Researcher: The target is a DNA-directed RNA polymerase from Candidatus Altarchaeota, possibly just one domain: MSDEDLNTNNITIDESGKSVTVRVNPKLYKVHVIMRAADELIDDNHIIINGDPEKSIIVKFISKKDEVTREELLKTAYEFNTLLVAISGKG

The starting binder is an antibody Fv: VH: EVQLVQSGAEVKKPGESLKISCKGSGYNFSNSFFAWVRQMPGKGLEWMGMIFFRFGNTRYSPSFQGQVTISADKSITTAYLQWSSLKASDTAMYYCARYGIGSSRRFDYWGQGTLVTVSS VL: DIVMTQTPLSSPVTLGQPASISCRSSQSLVSPLGNTILSWLQQRPGQPPRLLIYKGSNRASGVPDRFSGSGAGTDFTLKISRVEAEDVGVYYCMQTLEEPYTFGGGTKVEIK

A model of the two together, with the target as the first chain:
Amino acid sequence: MSDEDLNTNNITIDESGKSVTVRVNPKLYKVHVIMRAADELIDDNHIIINGDPEKSIIVKFISKKDEVTREELLKTAYEFNTLLVAISGKG
Amino acid sequence: EVQLVQSGAEVKKPGESLKISCKGSGYNFSNSFFAWVRQMPGKGLEWMGMIFFRFGNTRYSPSFQGQVTISADKSITTAYLQWSSLKASDTAMYYCARYGIGSSRRFDYWGQGTLVTVSS
Amino acid sequence: DIVMTQTPLSSPVTLGQPASISCRSSQSLVSPLGNTILSWLQQRPGQPPRLLIYKGSNRASGVPDRFSGSGAGTDFTLKISRVEAEDVGVYYCMQTLEEPYTFGGGTKVEIK
Repeated sequence: MSDEDLNTNNITIDESGKSVTVRVNPKLYKVHVIMRAADELIDDNHIIINGDPEKSIIVKFISKKDEVTREELLKTAYEFNTLLVAISGKG
Repeated sequence: EVQLVQSGAEVKKPGESLKISCKGSGYNFSNSFFAWVRQMPGKGLEWMGMIFFRFGNTRYSPSFQGQVTISADKSITTAYLQWSSLKASDTAMYYCARYGIGSSRRFDYWGQGTLVTVSS
Repeated sequence: DIVMTQTPLSSPVTLGQPASISCRSSQSLVSPLGNTILSWLQQRPGQPPRLLIYKGSNRASGVPDRFSGSGAGTDFTLKISRVEAEDVGVYYCMQTLEEPYTFGGGTKVEIK
């Protein structure tokens, strides 16, 4: 899968290439599910949750690694989306 | 120094309202939940619920849903626990505790507690 | 709700001897990425709870290495290798895997 395929409207890598942002629709996933999913990824990332809990929740993953590739950042975003599905299926 | 400082002890009568507070300092709590935990005299700990500071969204234990209101004022980094009508059975120690996004699902900071006594 | 069961209720211990506290959950505390979502808290007499152990075995900042946590799944143990006078208090396990978050009933450690 190319970088263009992974860098969609809901996934954005910042201009510095050091963080990835995932926009989540709170109508699809409850806020607490989003926060639980993000917390699973804390060991490798600093995490900032922002946005509007009624319209769009913004989850920013800032890699703790000294050097990180775009591909690694996109993998983080993909894993986060997978966790949303997994956690949401359990309630 | 990271601190959670709670409001002072309260002596109340049944039927009275009450709002107690928990103020965080020494850290940016915007990505934090503040939780309230009850400890009845001589008993263990009970999670009552929590509020996420940035969004103000709340989660309640089913045992406390509709019994209390949790709120926050993020401009002064303060969470609140509120009763509209106290009962004698509300006599307990109330702790606040912080759960941060990025704290590996743990309550790493605790307030000193607020003793609430409700008696005729 | 996840029920947390602690044993023993009381653990009188001679100074310098080990103590062992058991916690059992009614269901697995393993998160989707394989983390154990279990904490141990210490409450000294007259004091608020204090985090000792998180994720089953990780010591919180400032916690002496005589405290260790182990276990996985549904069975967890807190050990104090050599009990000191300052270790007197009530110890709680706590799960934060699923709401409502729940605690064990507590284990009182005291010096005999």

Where do they meet?

Modeller: The heavy chain covers a hydrophobic patch around V31, M35 and I49, while the light chain meets acidic E40 and D43 and helix residues L83 and I87. Binder residues carry H: or L:, target residues have no prefix, and numbering is sequential along each chain. All structures and changes in binding are computed predictions, unconfirmed by measurement.

Researcher: What do H:R54Q and H:G102R do? The arginine hydrogen-bonds to N50 and the I49 backbone, and the glycine grazes D39 and I42.

Modeller: Predicted binding is unchanged, so the start remains the parent sequence, the best so far. H:Q54 keeps only the N50 bond, and H:R102 makes little contact. H:R106 replaces H:R105 at D39, forming a salt bridge that may offset the losses.

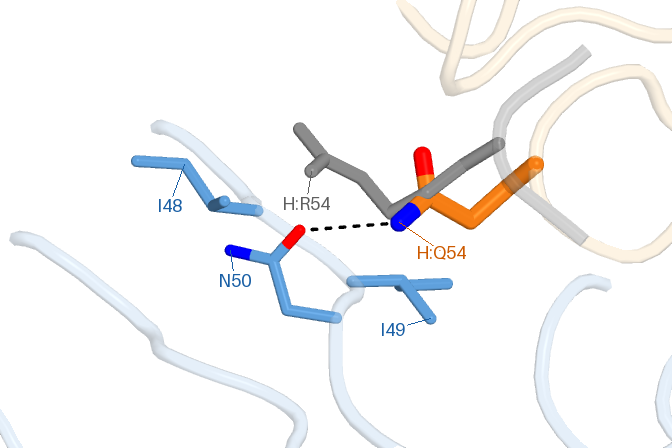
H:R54Q beside I49 and N50, with the old side chain gray, the new one orange and target residues blue. Here and below, any dashes link polar atoms that lie close in one sampled model; the discussion ignores those that don't recur across predictions.

Researcher: And H:Y99R, where the CDR-H3 tyrosine has no steady target contact?

Modeller: That variant ranks far lower and cannot be placed reliably on the target. Contacts don't explain this, though the ring may support the loop's shape.

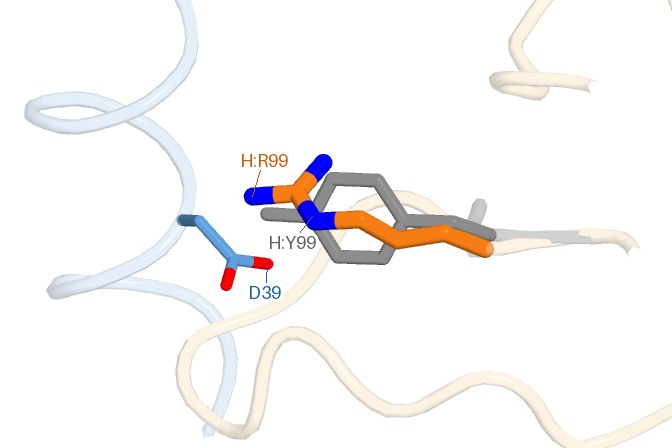
H:Y99R near D39, overlaid on the parent's pose.

Researcher: L:L97 bonds to R36 through its backbone. What about L:L97Q?

Modeller: It ranks about level and is not kept. The glutamine only brushes R36, while L:L33 gains a backbone bond to E40, so the original bond seems replaceable.

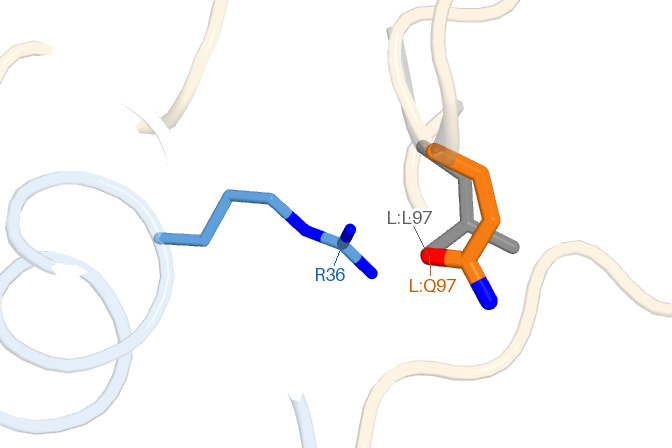
L:L97Q beside R36.

Researcher: How do H:N31W and L:P32Y fare? The asparagine bonds to the I49 backbone, and the proline rests on I87.

Modeller: The predicted effect is negative. Tryptophan lies against I49 and N50, and tyrosine against L83, A86, I87 and K90. However, the hydrogen bonds from H:N31 and H:R54 disappear, which may outweigh the added packing.

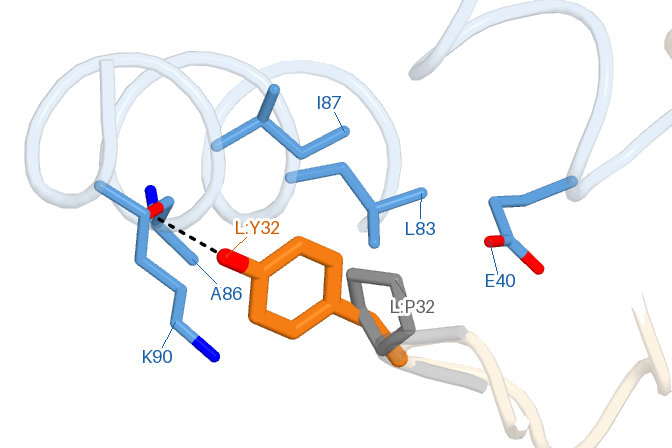
L:P32Y with L83, A86, I87 and K90.

Researcher: H:R105 contacts D39 but sits near the like-charged R36, and L:L33 touches E40 and L83. What happens with H:R105E and L:L33H?

Modeller: Predicted binding is about the same, and the parent sequence stays. The glutamate makes no lasting contact, and the histidine trades L83 for L41. H:Y99 and H:R106 take over at D39, perhaps balancing the losses.

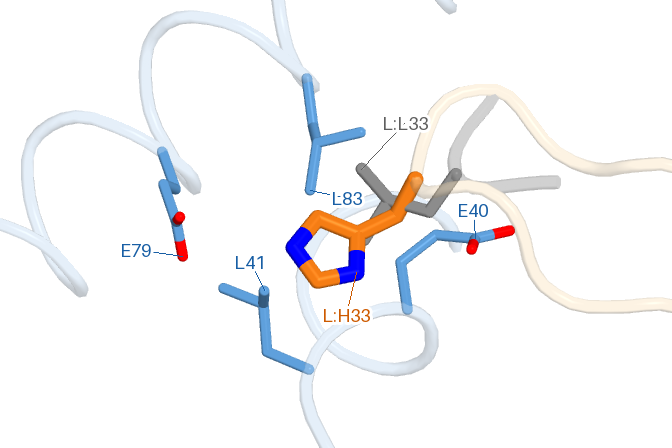
L:L33H with E40, L41 and L83.

Researcher: Consider H:F55S, H:I101L and L:P32G. The phenylalanine nestles among V31, I49, N50, G51, P53 and I57. The isoleucine touches M35, I47 and I49, and the proline I87.

Modeller: This variant is predicted to bind much worse, with no dependable binding geometry. Serine probably cannot fill the ring's space, but the three swaps aren't separated here.

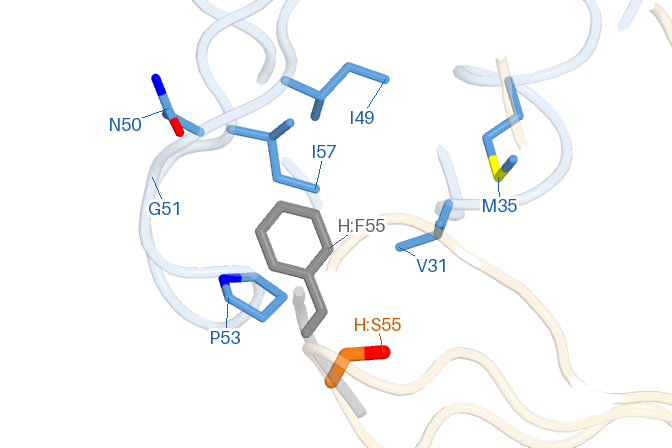
H:F55S with V31, I49, P53 and I57.

Researcher: What about L:K55H, at the CDR-L2 lysine that forms a salt bridge with D43?

Modeller: Predicted binding is sharply reduced, and the binder's placement becomes uncertain. Histidine is shorter and mostly neutral, so losing the charge pair is the likely cause.

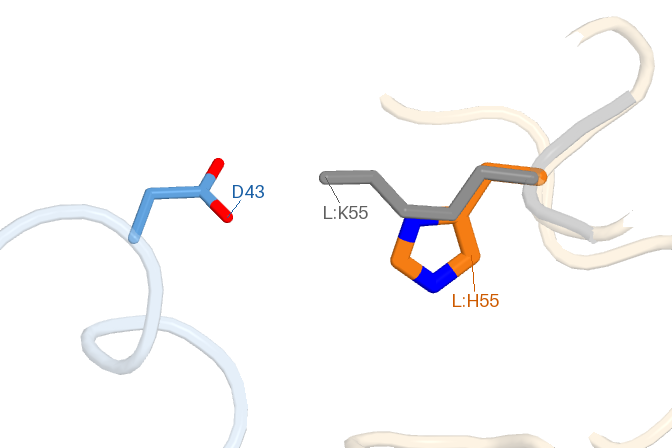
L:K55H near D43, overlaid on the parent's pose.

Researcher: And H:N31Q with L:N35H? The first asparagine bonds to the I49 backbone, and the second hardly reaches E40.

Modeller: The variant ranks higher and becomes the parent sequence. Glutamine keeps the bond and also packs against I48 and I49, while histidine leans on E40 and bonds to its backbone. Combining packing with hydrogen bonding may help at either position, despite bonds lost from H:R54 and L:L97.

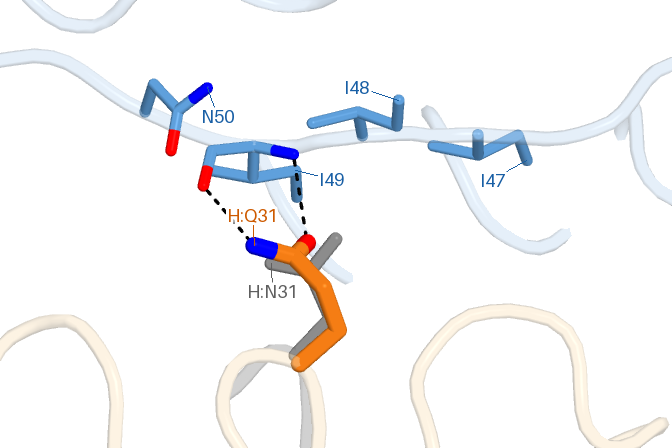
H:N31Q alongside I48 and I49.

Researcher: What does H:I101L do alone, at the contact with M35, I47 and I49?

Modeller: The predicted effect is neutral, so isoleucine stays. Leucine touches the same residues, suggesting that either shape fits and that the earlier triple variant suffered from its other swaps.

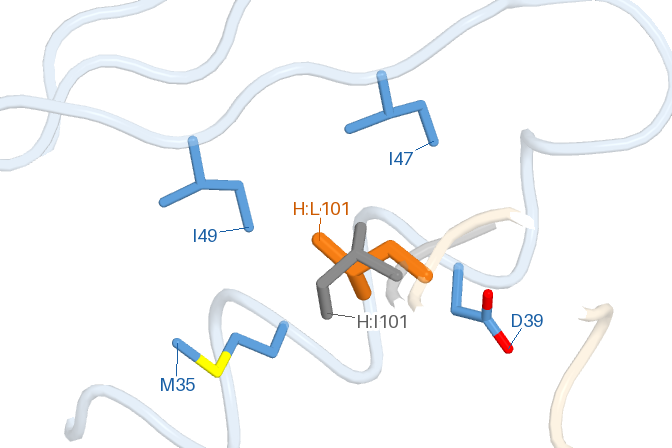
H:I101L with M35, I47 and I49.

Researcher: Take H:F33M, H:F55T and L:L33R. H:F33 touches M35, H:F55 spans the hydrophobic patch, and L:L33 meets E40 and L83.

Modeller: Together they rank far lower. Methionine retains M35 and arginine adds a salt bridge to E79, but threonine reaches only P53. The lost ring packing plausibly matters more than the new charge pair.

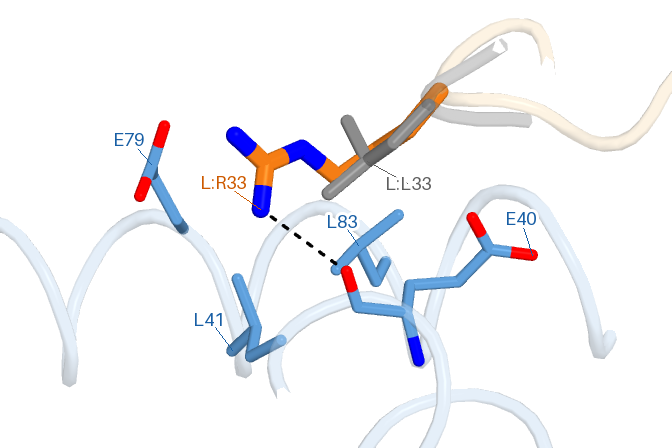
L:L33R with E40, E79 and L83.

Researcher: L:I37, in CDR-L1, has no stable target contact. What comes of L:I37L?

Modeller: Predicted binding is improved, and the swap joins the parent sequence. Leucine makes no steady contact either, although H:F52 regains I49. The effect may be indirect, through loop packing.

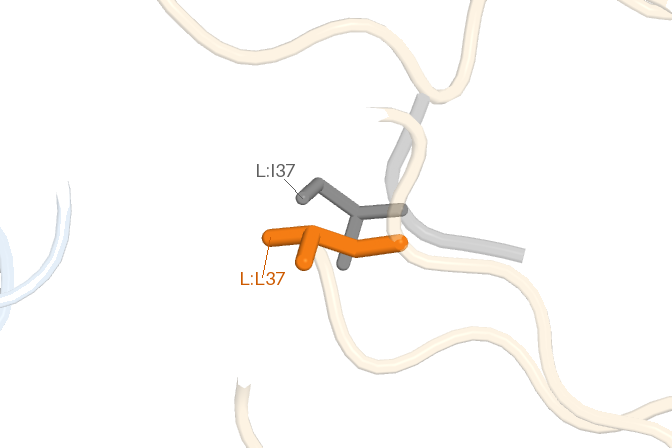
L:I37L, with no target residue close enough to draw.

Researcher: How about H:F55I and H:I101V, both on the patch around M35 and I49?

Modeller: The pair is predicted to bind worse. H:I55 touches only N50 and P53, and H:V101 loses M35. These smaller side chains probably leave the patch underfilled.

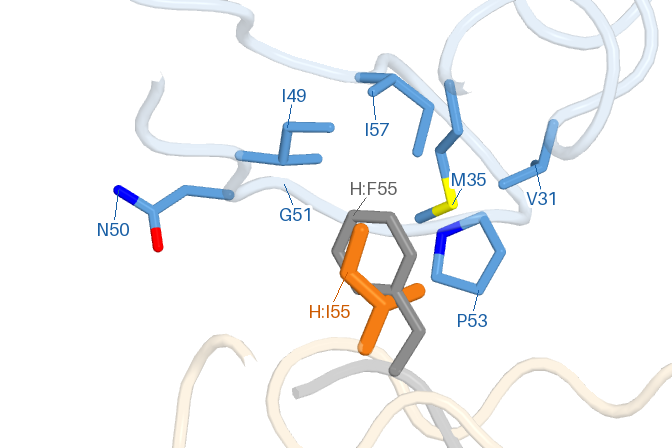
H:F55I with M35, I49, N50 and P53.

Researcher: And H:F55V by itself, on that same patch?

Modeller: It ranks lower. Valine holds P53 and I57 but gives up V31, M35, I49, N50 and G51. This isolates the position and suggests that hydrophobicity without the ring's breadth is insufficient.

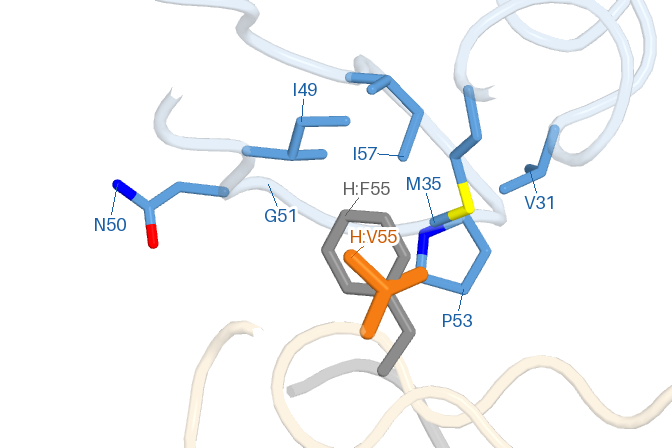
H:F55V with V31, M35, P53 and I57.

Researcher: What of H:G100K, H:S104A and L:P32I? The glycine has no steady contact, the serine skims I42, and the proline now rests on E40.

Modeller: The predicted effect is positive, and all three enter the parent sequence. L:I32 packs against L83 and I87, and its backbone bonds to E40. Neither heavy-chain swap adds direct contact, though H:I101 gains D39 and H:R54 bonds to the G51 backbone. Isoleucine seems suited to that hydrophobic helix face, but the credit could be shared.

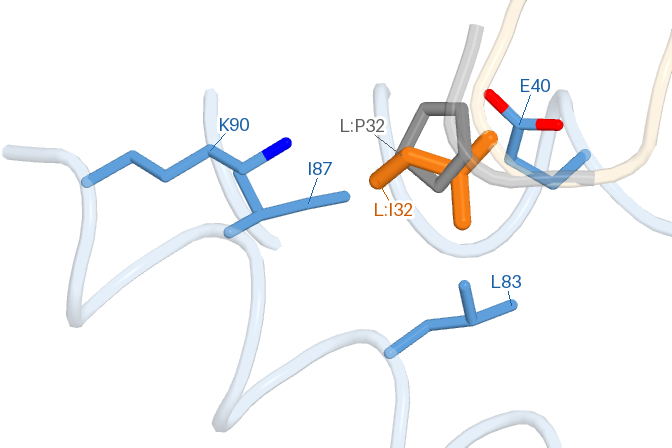
L:P32I with E40, L83 and I87.

Researcher: H:I101 now touches M35, D39 and I49, and L:L33 touches E40, L41 and L83. What follows from H:I101Q and L:L33K?

Modeller: Predicted binding is greatly reduced. Glutamine makes only glancing contacts, and lysine pairs with E79 but leaves L41 and L83. Both put polar groups where hydrophobic packing was, which may explain the drop.

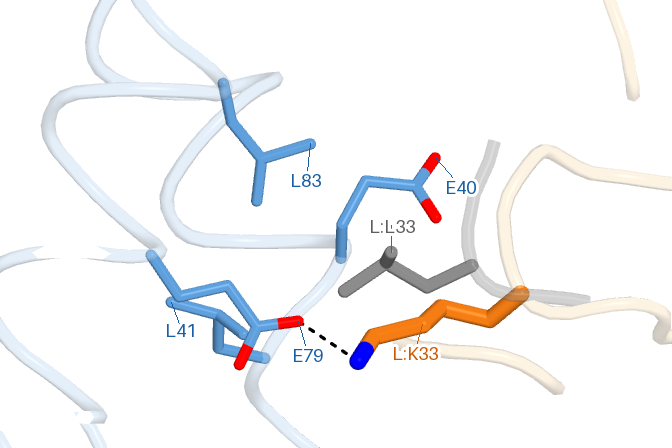
L:L33K with L41, E79 and L83.

Researcher: And H:Q31S with H:N57V? The glutamine lies along I48 and I49, while the asparagine grazes V31 and M35.

Modeller: This variant ranks lower. Serine keeps the I49 backbone bond without the packing, and valine scarcely meets V31. H:F55 also loses V31, and H:R54 and L:I32 lose bonds, so the cost may be spread around.

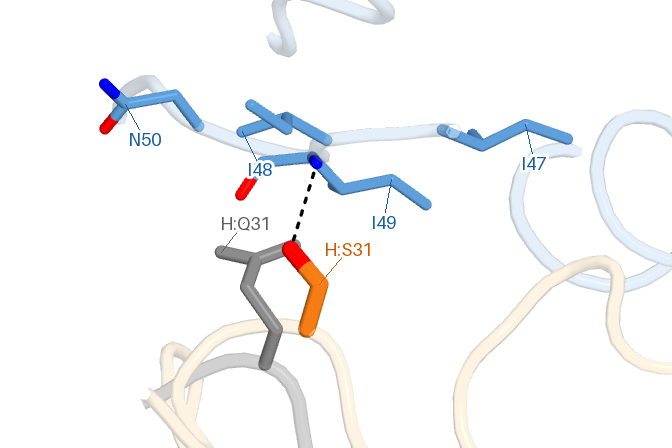
H:Q31S alongside I48 and I49.

Researcher: What about H:Q31F and L:H35K? The old residues bond to the backbones of I49 and E40, respectively, and pack there.

Modeller: The predicted effect is strongly negative. Lysine preserves the histidine's contacts and adds a salt bridge to D43, but phenylalanine only brushes I49. Its ring cannot replace glutamine's hydrogen bond, a likely contributor, although the lysine may also play a part.

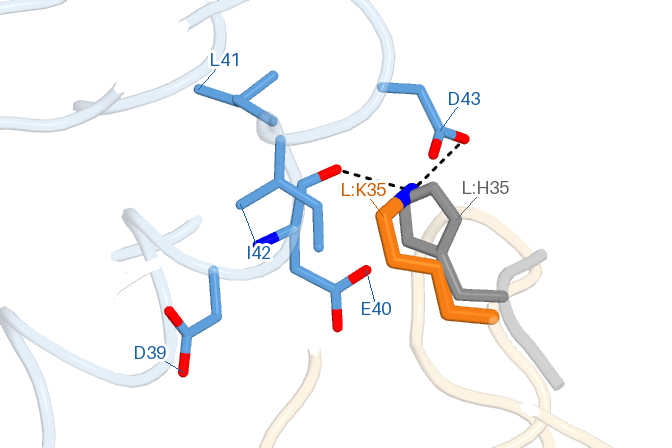
L:H35K with E40, I42 and D43.

Researcher: How do H:F33L, H:F52Y and H:F55W fare? All three rings touch M35, and the latter two also meet I49.

Modeller: The variant is predicted to bind far worse. Leucine keeps M35. Tyrosine and tryptophan gain bonds to the I49 and G51 backbones but lose packing against I49 and M35, respectively. The aromatic cluster may fit less well, though the contacts don't fully explain so large a drop.

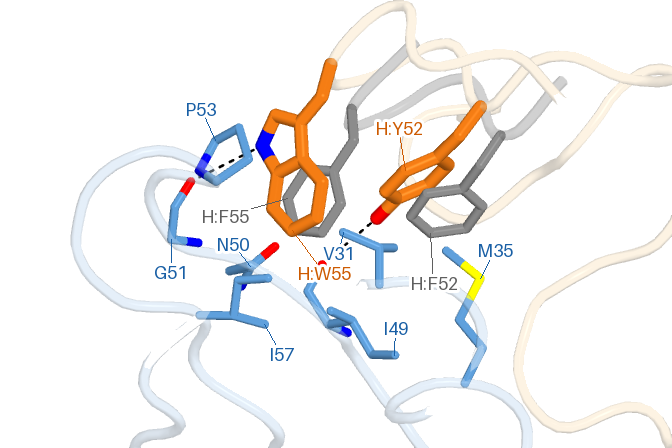
H:F55W and H:F52Y with M35, I49 and G51.

Researcher: Which design is best overall?

Modeller: The one carrying H:N31Q, H:G100K, H:S104A, L:P32I, L:N35H and L:I37L. It ranks far higher than the start, with a confidently predicted interface: VH: EVQLVQSGAEVKKPGESLKISCKGSGYNFSQSFFAWVRQMPGKGLEWMGMIFFRFGNTRYSPSFQGQVTISADKSITTAYLQWSSLKASDTAMYYCARYKIGSARRFDYWGQGTLVTVSS VL: DIVMTQTPLSSPVTLGQPASISCRSSQSLVSILGHTLLSWLQQRPGQPPRLLIYKGSNRASGVPDRFSGSGAGTDFTLKISRVEAEDVGVYYCMQTLEEPYTFGGGTKVEIK

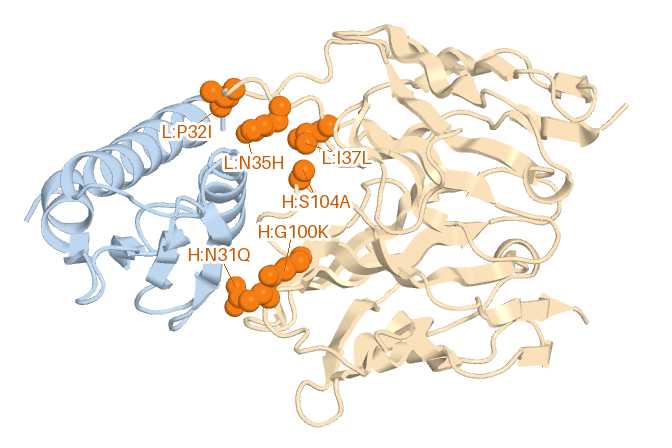
The final complex, with the target pale blue, the binder pale orange and side chains changed from the start as orange spheres.

Researcher: So what does this target want from a binder?

Modeller: On the M35 and I49 patch, the predictions favor phenylalanine at H:55, accompanied by H:F33 and H:F52, with isoleucine or leucine at H:101. They favor glutamine at H:31 together with histidine at L:35, each packing while bonding to target backbone. The best design also sets aliphatic L:I32 and L:L33 against the L83 helix and pairs L:K55 with D43. Even without steady target contact, tyrosine is preferred to arginine at H:99, and leucine to isoleucine at L:37.

The predictions argue against shrinking H:F55 or removing the charge of L:K55. Combined swaps also caution against aromatics or serine at H:31, a polar residue at H:101, and trading hydrophobic packing for extra salt bridges or hydrogen bonds.